# Antibody mutations against a cyanobacterial DUF2007 protein

The surface this antibody Fv covers is mostly helical and lies toward the C-terminal end of its target, a DUF2007 domain-containing protein from Cyanobacteriota. All structures and binding outcomes here are predictions, with no measurements behind them.

Target: METKEKIEFAGLPLAVYREIAAHLRQVEGVEVDLIPQSSPQFDYNQSQIGGLWMSWTLNASSKSRQRVKQILAYYQAKLL

Starting antibody: VH: QVQLVQSGAEVKKPGASVKVSCKASGYTYTRDFTNWVRQATGQGLEWMGWMDFNEGDTGYAQKFQGRVTMTRNTSISTAYMELSSLRSEDTAVYYCARRYTIRRGGGLTSQEVWGQGTTVTVSS VL: QSVLTQPPSVSAAPGQKVTISCSGSSSNIGSEPIYWYQQLPGTAPKLLIYSNNKRPSGIPDRFSGSKSGTSATLGITGLQTGDEADYYCGTYLLKPTLSWVFGGGTKLTVL

Folding the sequences together gives this model.
Amino acid sequence: METKEKIEFAGLPLAVYREIAAHLRQVEGVEVDLIPQSSPQFDYNQSQIGGLWMSWTLNASSKSRQRVKQILAYYQAKLL
Amino acid sequence: QVQLVQSGAEVKKPGASVKVSCKASGYTYTRDFTNWVRQATGQGLEWMGWMDFNEGDTGYAQKFQGRVTMTRNTSISTAYMELSSLRSEDTAVYYCARRYTIRRGGGLTSQEVWGQGTTVTVSS
Amino acid sequence: QSVLTQPPSVSAAPGQKVTISCSGSSSNIGSEPIYWYQQLPGTAPKLLIYSNNKRPSGIPDRFSGSKSGTSATLGITGLQTGDEADYYCGTYLLKPTLSWVFGGGTKLTVL
């Protein structure tokens, strides 16, 4: 069974979302997809990406889950 | 705006435990990580650990591993830090701190909020 | 020992400029955003500068930050007696595990 989680950081540029995705993909058992914007809205202060879908393989370890939490906490702190 | 209000000052004996609370008001929808930082009199800032407020996952600084426990009660927007086996060198002001992204003037800005601090005195 | 090194104290007269340095390594200042905090006597730290050189809303532009190589600098112009405080640099490190690190602090005296 796979569990999907939406990861959303308001207002990030595409380049930052790509960086987050790259870190997450390095974690064993993690797959990441960018979420396209679902409507044709333009906002100079908003990312063109609606977030990330993160998926776990069936055998993802607790160590991998903790590392994902560390990565997310790091980017939350860095988003200033 | 977000405010963090901490519990009052504590006086403890060596070997006891202390649990400090940190209640948030004016909540945002971003991911919410609470940090705990302490400061002994005349000393610098010492990070103790982080907690994911929504899911309860934690990471502790190595110095405090085995003595510190961070928890939360999401229904009352309150984070907790408990330090056990207290020693005189644990005498310090203990702070909670959080970072948020908010919308302001059509753009996003960052906010960082600290509680007022909780003085913990450990003496016989 | 602190991985971020600050001078223990600096001083200057009202109206003058002062700089406060923060020295580190390629694994912290060289690769991570640097933050600056002001701690007025008896109060919690307050964020002055984030992401090396950006100011939160409400922080006057006489506070500035910069970073070059493995060194970061907080600049304060037009010094006021109310600027007398302790100043800390800090950063977040992701490896080996997430940590929040601070410099040892610099006491600013306004003479």
């Amino acid at each position: 069974m796979e569990t999907k989680e939406k990861i959303e950081f308001a207002g990030l540029p595409l380049a930052v979302y790509r960086e987050i995705a790259a870190h997450l993909r390095q974690v064993e058992g993690v797959e990441v997809d960018l979420i396209p914007q679902s409507s044709p809205q333009f906002d100079y202060n908003q990312s063109q990406i609606g977030g990330l879908w993160m998926s776990w393989t069936l055998n993802a370890s607790s160590k991998s889950r903790q590392r994902v939490k560390q990565i997310l906490a790091y980017y939350q702190a860095k988003l200033l | 705006q977000v405010q963090l209000v901490q519990s009052g000052a504590e006086v403890k004996k060596p070997g006891a435990s202390v649990k400090v609370s940190c209640k948030a008001s004016g909540y945002t929808y971003t991911r919410d990580f609470t940090n705990w930082v302490r400061q002994a009199t005349g000393q610098g800032l010492e990070w103790m650990g982080w907690m994911d407020f929504n899911e309860g996952d934690t990471g502790y600084a190595q110095k405090f591993q085995g003595r510190v426990t961070m928890t939360r009660n999401t229904s009352i927007s309150t984070a907790y830090m408990e330090l056990s086996s207290l020693r005189s060198e644990d005498t310090a002001v203990y702070y909670c701190a959080r970072r948020y992204t908010i919308r302001r003037g059509g753009g996003l800005t960052s906010q960082e909020v600290w509680g007022q601090g909780t003085t913990v005195t450990v003496s016989s | 020992q602190s991985v971020l090194t600050q001078p223990p104290s600096v001083s200057a007269a009202p109206g003058q400029k002062v700089t406060i340095s923060c020295s580190g390594s390629s694994s912290n200042i060289g690769s991570e955003p640097i933050y600056w905090y002001q701690q007025l006597p008896g109060t919690a730290p307050k964020l002055l500068i984030y992401s090396n050189n950006k100011r939160p809303s409400g922080i006057p532009d006489r506070f500035s930050g910069s970073k070059s190589g493995t060194s970061a600098t907080l600049g304060i112009t037009g010094l006021q007696t109310g600027d007398e405080a302790d100043y800390y640099c800090g950063t977040y490190l992701l490896k080996p595990t997430l940590s929040w690190v601070f410099g040892g602090g610099t006491k600013l005296t306004v003479l």

Numbering is sequential along each chain. Antibody residues are marked heavy or light; unmarked residues belong to the target. Each mutant is compared with the parent sequence, the best design so far.

## Heavy T101L + light Y92I

Problem: Heavy Thr101 grazes Ala10 and Leu79; light Tyr92 rests against Tyr74 and Ala77. What is these mutations' expected effect?

Solution: They are expected to enhance binding, and both carry forward. Heavy Leu101 meets Leu79 and Leu80, while light Ile92 keeps both contacts. Added hydrophobic contact may help, but neither mutation is isolated.

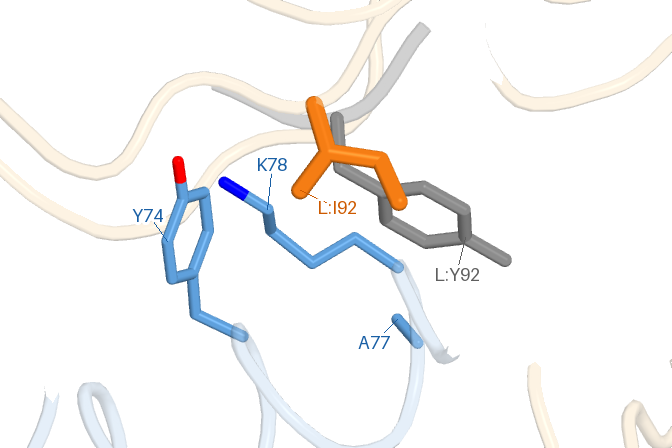
Light Y92I beside Tyr74, Ala77 and Lys78, with the old side chain gray, the new orange and target residues blue. Dashes in these pictures mark polar contacts in a single prediction; the text goes by what most predictions agree on, which may be fewer bonds.

## Heavy R99E + light P33S

Problem: Heavy Arg99 hydrogen-bonds to Gln76 and Ala77; light Pro33 touches Lys78. Do these mutations strengthen the hold?

Solution: No, predicted binding is far weaker, and no reliable pose emerges. An acid may sit poorly near the helix's backbone carbonyls, or losing proline may loosen the light-chain loop.

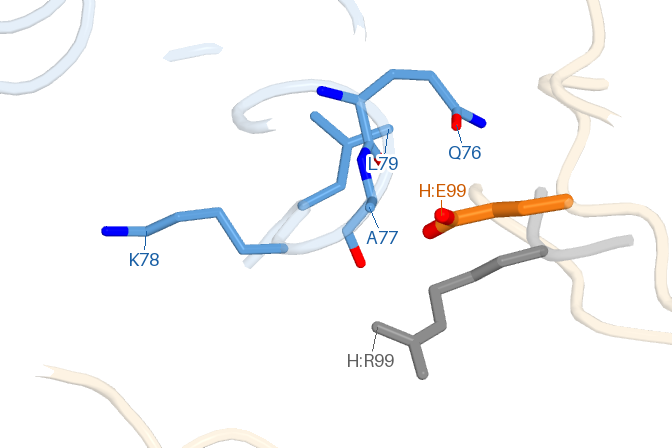
Heavy R99E, overlaid on the parent pose, near Gln76, Ala77, Lys78 and Leu79.

## Light I92L + L94I

Problem: Light Ile92 contacts Tyr74 and Ala77; light Leu94 nestles among His23, Arg67, Ile71 and Tyr74. Where does this mutant stand?

Solution: Far behind the parent sequence in predicted binding, with no dependable pose. Both swaps preserve size and hydrophobicity, suggesting that branching matters.

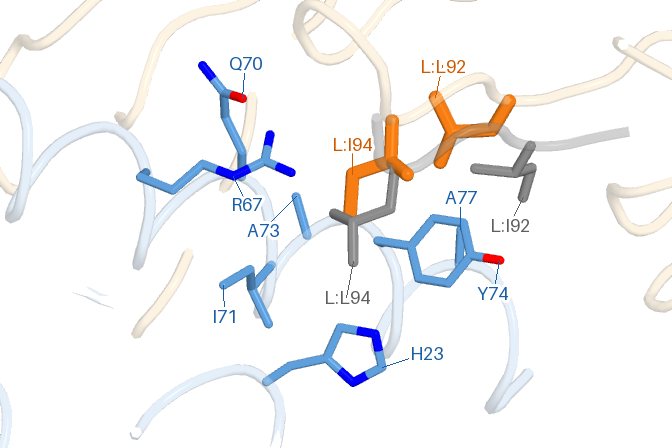
Light I92L + L94I among His23, Arg67, Ile71, Tyr74 and Ala77.

## Heavy R99F

Problem: Heavy Arg99 bonds through its backbone to Gln76 and also hydrogen-bonds to Ala77's backbone. Does the phenylalanine mutant bind more or less avidly?

Solution: More avidly, as modelled, and the mutation is kept. Heavy Phe99 retains the Gln76 bond and lies against Ala77, while heavy Phe33 gains Lys69 and Leu72. A nonpolar ring probably suits alanine's methyl group better than a charged side chain does.

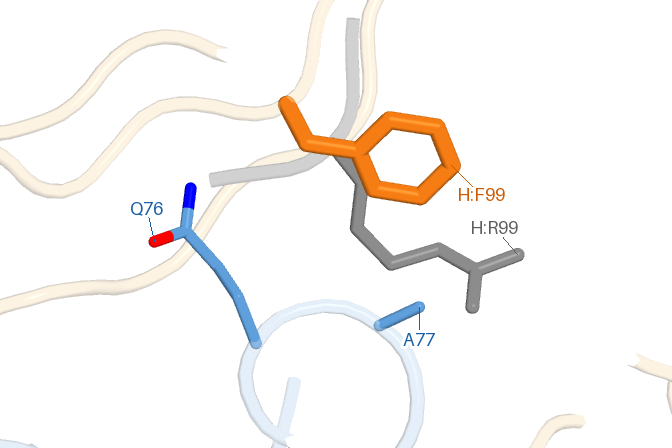
Heavy R99F near Gln76 and Ala77, with the parent overlaid on the new pose.

## Heavy F33L + light P96I

Problem: Heavy Phe33 covers Lys69, Leu72, Ala73 and Gln76; light Pro96's backbone bonds to Arg67. What is the likely effect?

Solution: A large predicted loss in binding, with placement uncertain. Leucine may cover the helix less well, or proline may be needed to shape its loop.

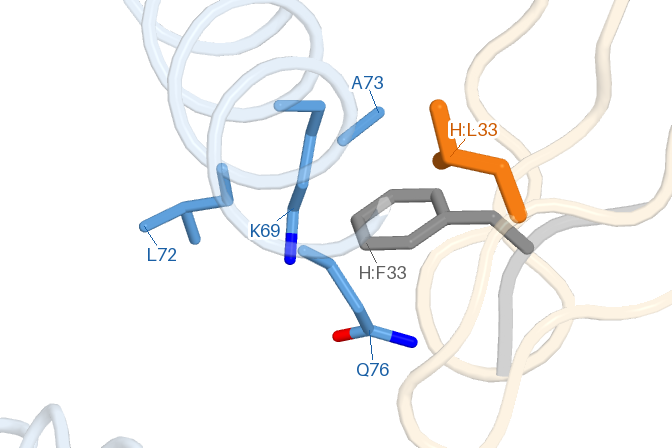
Heavy F33L, overlaid on the parent pose, against Lys69, Leu72, Ala73 and Gln76.

## Heavy R31S + L108I

Problem: Heavy Arg31 touches Leu72 and hydrogen-bonds to Gln76; heavy Leu108 contacts Glu8. How is binding affected?

Solution: Very negatively, by prediction. The antibody shifts, heavy Ser31 finds no lasting partner, heavy Ile108 meets Leu80, and heavy Phe33 loses Lys69, Leu72 and Gln76. Either mutation could be responsible.

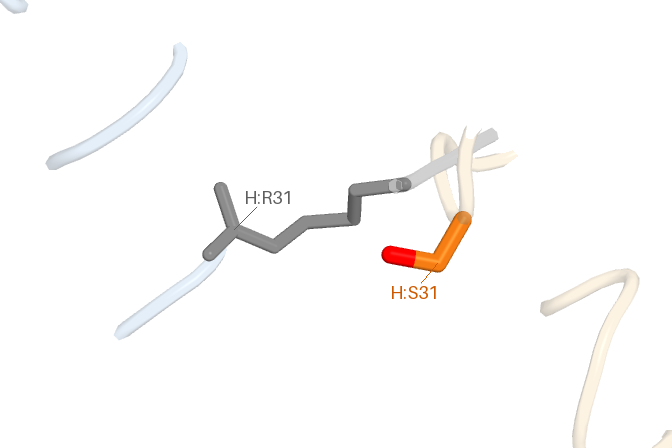
Heavy R31S, with the parent overlaid on the new pose and no target residue near enough to draw.

## Heavy R31S

Problem: Heavy Arg31, lying along Leu72 and Gln76, now changes alone. What effect is expected?

Solution: Binding is expected to diminish greatly, and the pose is unresolved. This mutation suffices for the loss, probably because serine lacks arginine's reach.

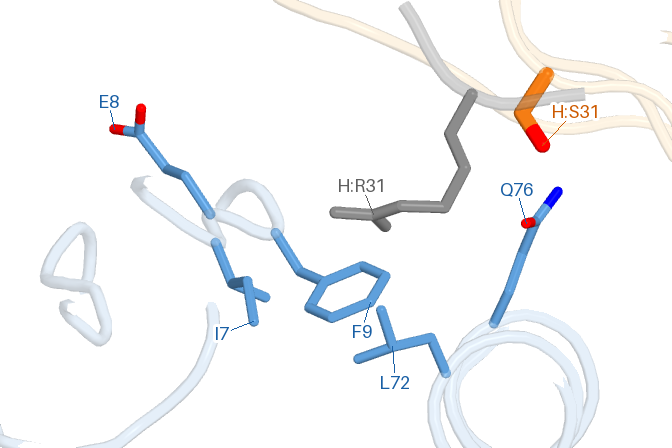
Heavy R31S near Ile7, Glu8, Phe9, Leu72 and Gln76.

## Light P96Q + T97H

Problem: Light Pro96 makes a backbone hydrogen bond to Arg67; light Thr97 brushes Arg67 and Gln70. Do these mutations tighten the grip?

Solution: No, computed binding is much weaker, without a trustworthy pose. Proline's rigidity may position that backbone bond, although histidine could also interfere.

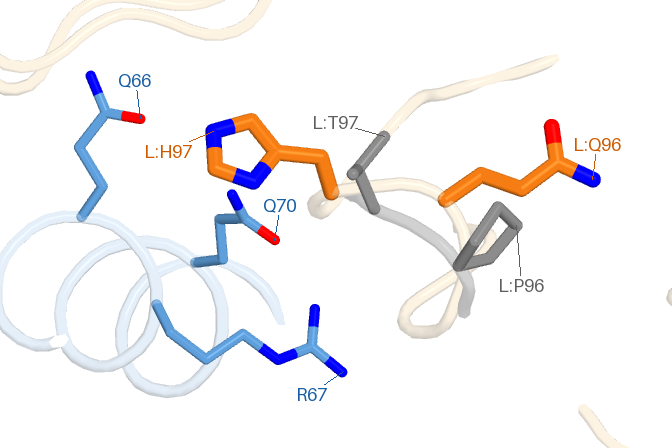
Light P96Q + T97H, overlaid on the parent pose, beside Gln66, Arg67 and Gln70.

## Light Y50L + L98Q

Problem: Light Tyr50, in the framework, contacts Leu80 and bonds to its backbone; light Leu98 lies against Gln70 and Tyr74. Where does this mutant rank?

Solution: Far behind in modelled binding. The antibody docks differently, with light Leu50 skimming Glu2 and light Gln98 bonding to Lys4's backbone. Losing nonpolar cover over Tyr74 and Leu80 plausibly undermines the original pose.

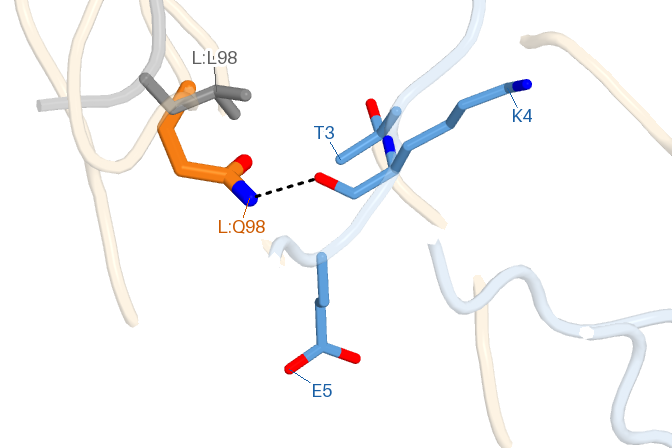
Light L98Q near Thr3, Lys4 and Glu5, with the parent overlaid on the new pose.

## Heavy L101I + light I92Y

Problem: Heavy Leu101 now contacts Phe9 and Gln76; light Ile92 touches Tyr74. Is this mutant more or less avid?

Solution: Far less avid, by prediction, with no settled pose. The starting design accommodates light Tyr92, so suspicion falls on heavy Ile101's branching near the backbone, though this is unproven.

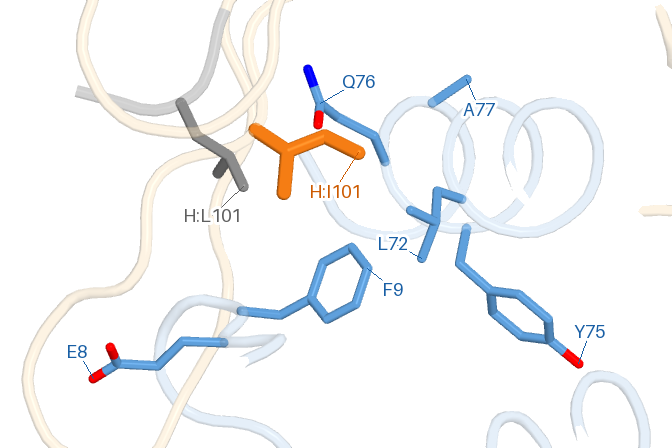
Heavy L101I, overlaid on the parent pose, near Glu8, Phe9, Tyr75 and Gln76.

## Heavy R31K + Y100W

Problem: Heavy Arg31 hydrogen-bonds to Gln76, which heavy Tyr100 only grazes. What is likely to happen?

Solution: A large loss in computed binding. The pose shifts, with heavy Trp100 covering Ala73, Gln76, Ala77 and Leu80 while heavy Lys31 disengages. Charge alone may not replace arginine's hydrogen bonding, or tryptophan's bulk may displace the antibody.

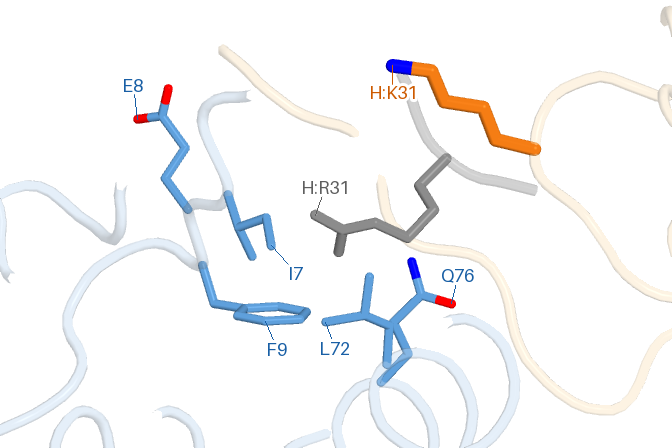
Heavy R31K beside Ile7, Glu8, Phe9, Leu72 and Gln76.

## Heavy F33M + light T97W

Problem: Heavy Phe33 spans the helix from Lys69 to Gln76; light Thr97 scarcely reaches Arg67 and Gln70. How does binding respond?

Solution: Very negatively in the model, which gives no reliable placement. Flexible methionine may be a poor substitute for a flat ring, and tryptophan may crowd the light-chain loop.

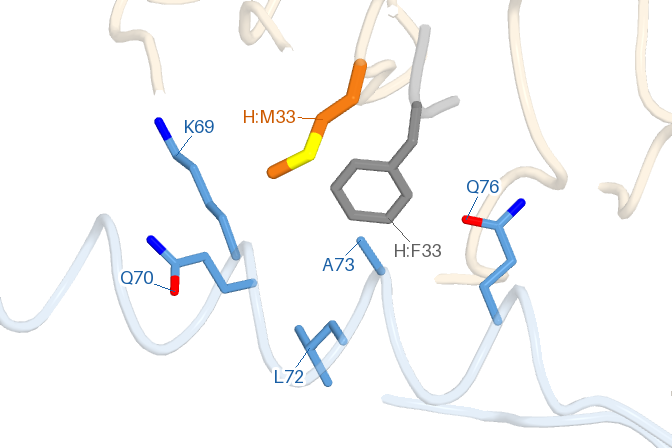
Heavy F33M against Lys69, Gln70, Leu72, Ala73 and Gln76.

## Heavy L101Y + light K95Y

Problem: Heavy Leu101 meets Phe9 and Gln76; light Lys95 brushes Arg67. What is the expected effect of two tyrosines?

Solution: They are expected to diminish binding. Heavy Tyr101 keeps both partners, and light Tyr95 contacts Arg67 and hydrogen-bonds to Gln26. Heavy Ser110 loses Leu80, but the contacts do not clearly explain the decline.

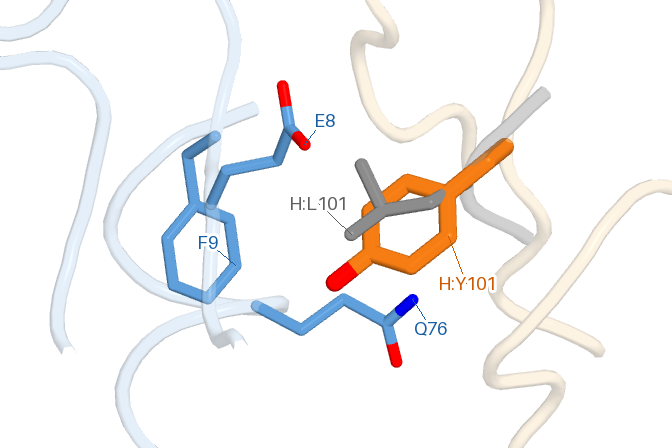
Heavy L101Y near Glu8, Phe9 and Gln76.

## Heavy E112D

Problem: Heavy Glu112 makes only glancing contact with Leu80. Does shortening it strengthen the hold?

Solution: No, predicted binding weakens sharply. Heavy Asp112 has no stable target contact. Light Glu32 gains a salt bridge to Lys78, but heavy Phe99 loses Ala77 and heavy Leu101 loses Gln76. Glutamate may support the shape of CDR-H3, the third heavy-chain binding loop.

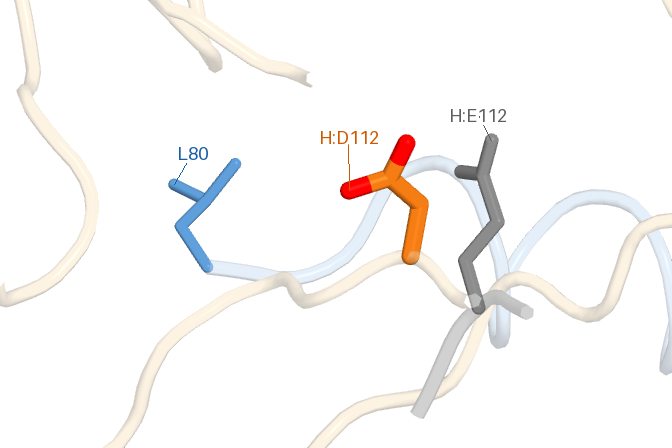
Heavy E112D beside Leu80.

## Heavy D52Q + Y100F

Problem: Heavy Asp52 forms a salt bridge with Lys69; heavy Tyr100 skims Gln76. Where does this mutant stand?

Solution: Far behind in predicted binding, with its pose undetermined. Neutralizing Lys69's partner is a plausible cause, though the missing tyrosine hydroxyl may contribute.

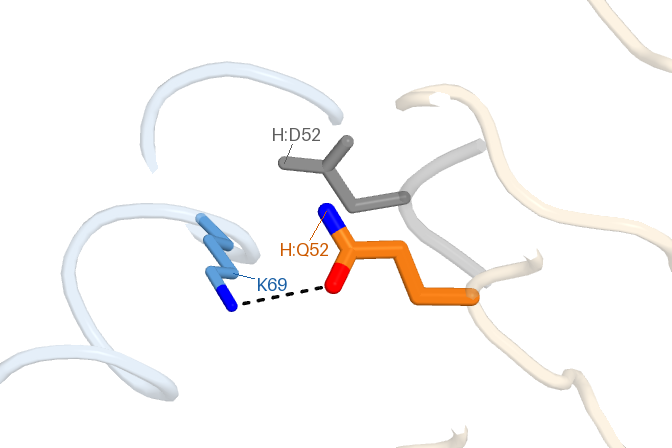
Heavy D52Q beside Lys69.

## Heavy F99R + light L94I

Problem: Heavy Phe99 rests on Ala77; light Leu94 contacts His23, Arg67, Gln70, Ile71 and Tyr74. Does this mutant bind more or less avidly?

Solution: Less avidly, as computed. In a shifted pose, heavy Arg99 bonds to Ala77's backbone, light Ile94 misses Ile71, and heavy Asp52 loses Lys69. The decline fits the earlier preference for heavy Phe99, while light Ile94's share remains uncertain.

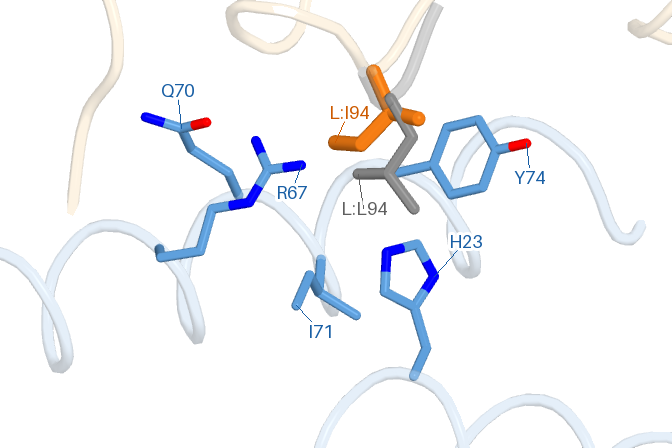
Light L94I among His23, Arg67, Gln70, Ile71 and Tyr74.

## Heavy D57I + light I92Y

Problem: Heavy Asp57 touches Lys69; light Ile92 touches Tyr74. What is the likely effect?

Solution: A predicted gain in binding, and both mutations are kept. Heavy Ile57 reaches Arg65, Gln66 and Lys69, while light Tyr92 covers Tyr74 and Ala77. Isoleucine may suit the hydrocarbon stems of those long polar side chains, but neither mutation can be credited alone.

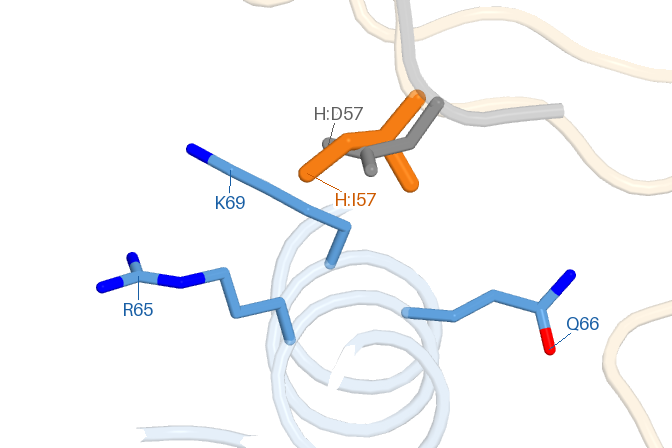
Heavy D57I against Arg65, Gln66 and Lys69.

## Heavy D57I + R99F + T101L

This combination is the best overall, with predicted binding far above the start and a confidently modelled interface. Its light chain matches the starting one.

Final antibody: VH: QVQLVQSGAEVKKPGASVKVSCKASGYTYTRDFTNWVRQATGQGLEWMGWMDFNEGITGYAQKFQGRVTMTRNTSISTAYMELSSLRSEDTAVYYCARFYLIRRGGGLTSQEVWGQGTTVTVSS VL: QSVLTQPPSVSAAPGQKVTISCSGSSSNIGSEPIYWYQQLPGTAPKLLIYSNNKRPSGIPDRFSGSKSGTSATLGITGLQTGDEADYYCGTYLLKPTLSWVFGGGTKLTVL

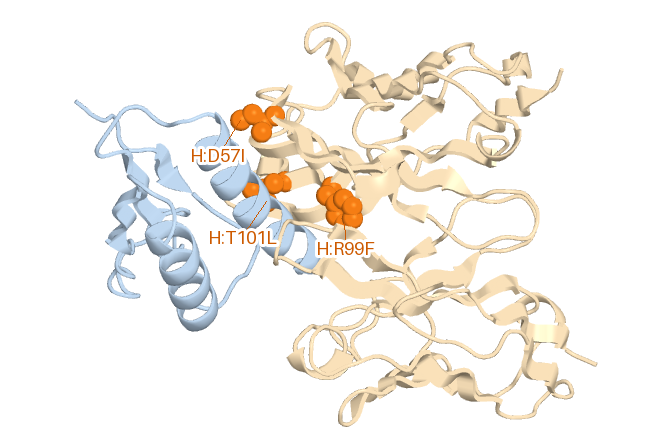
The final complex, with the target pale blue, the antibody pale orange and side chains that differ from the start as orange spheres.

## What this target wants

The predictions favor nonpolar cover along the helix: aromatic heavy Phe33 over Leu72 and Ala73, heavy Phe99 on Ala77, and light Leu94 and light Leu98 around Tyr74. Heavy Ile57 and heavy Leu101 extend the nonpolar contact, though their support comes from paired mutations. Light position 92 accommodates tyrosine or isoleucine.

They also favor a long hydrogen-bond donor, heavy Arg31, at Gln76 and an acid, heavy Asp52, at Lys69. Light Pro96 and heavy Glu112 appear worth keeping for loop shape.

The models argue against shortening heavy Arg31 or heavy Glu112 and against charge at heavy position 99. Less certainly, they disfavor removing heavy Phe33's ring or changing the branching of interface leucines. Even conservative swaps can carry a large predicted cost here.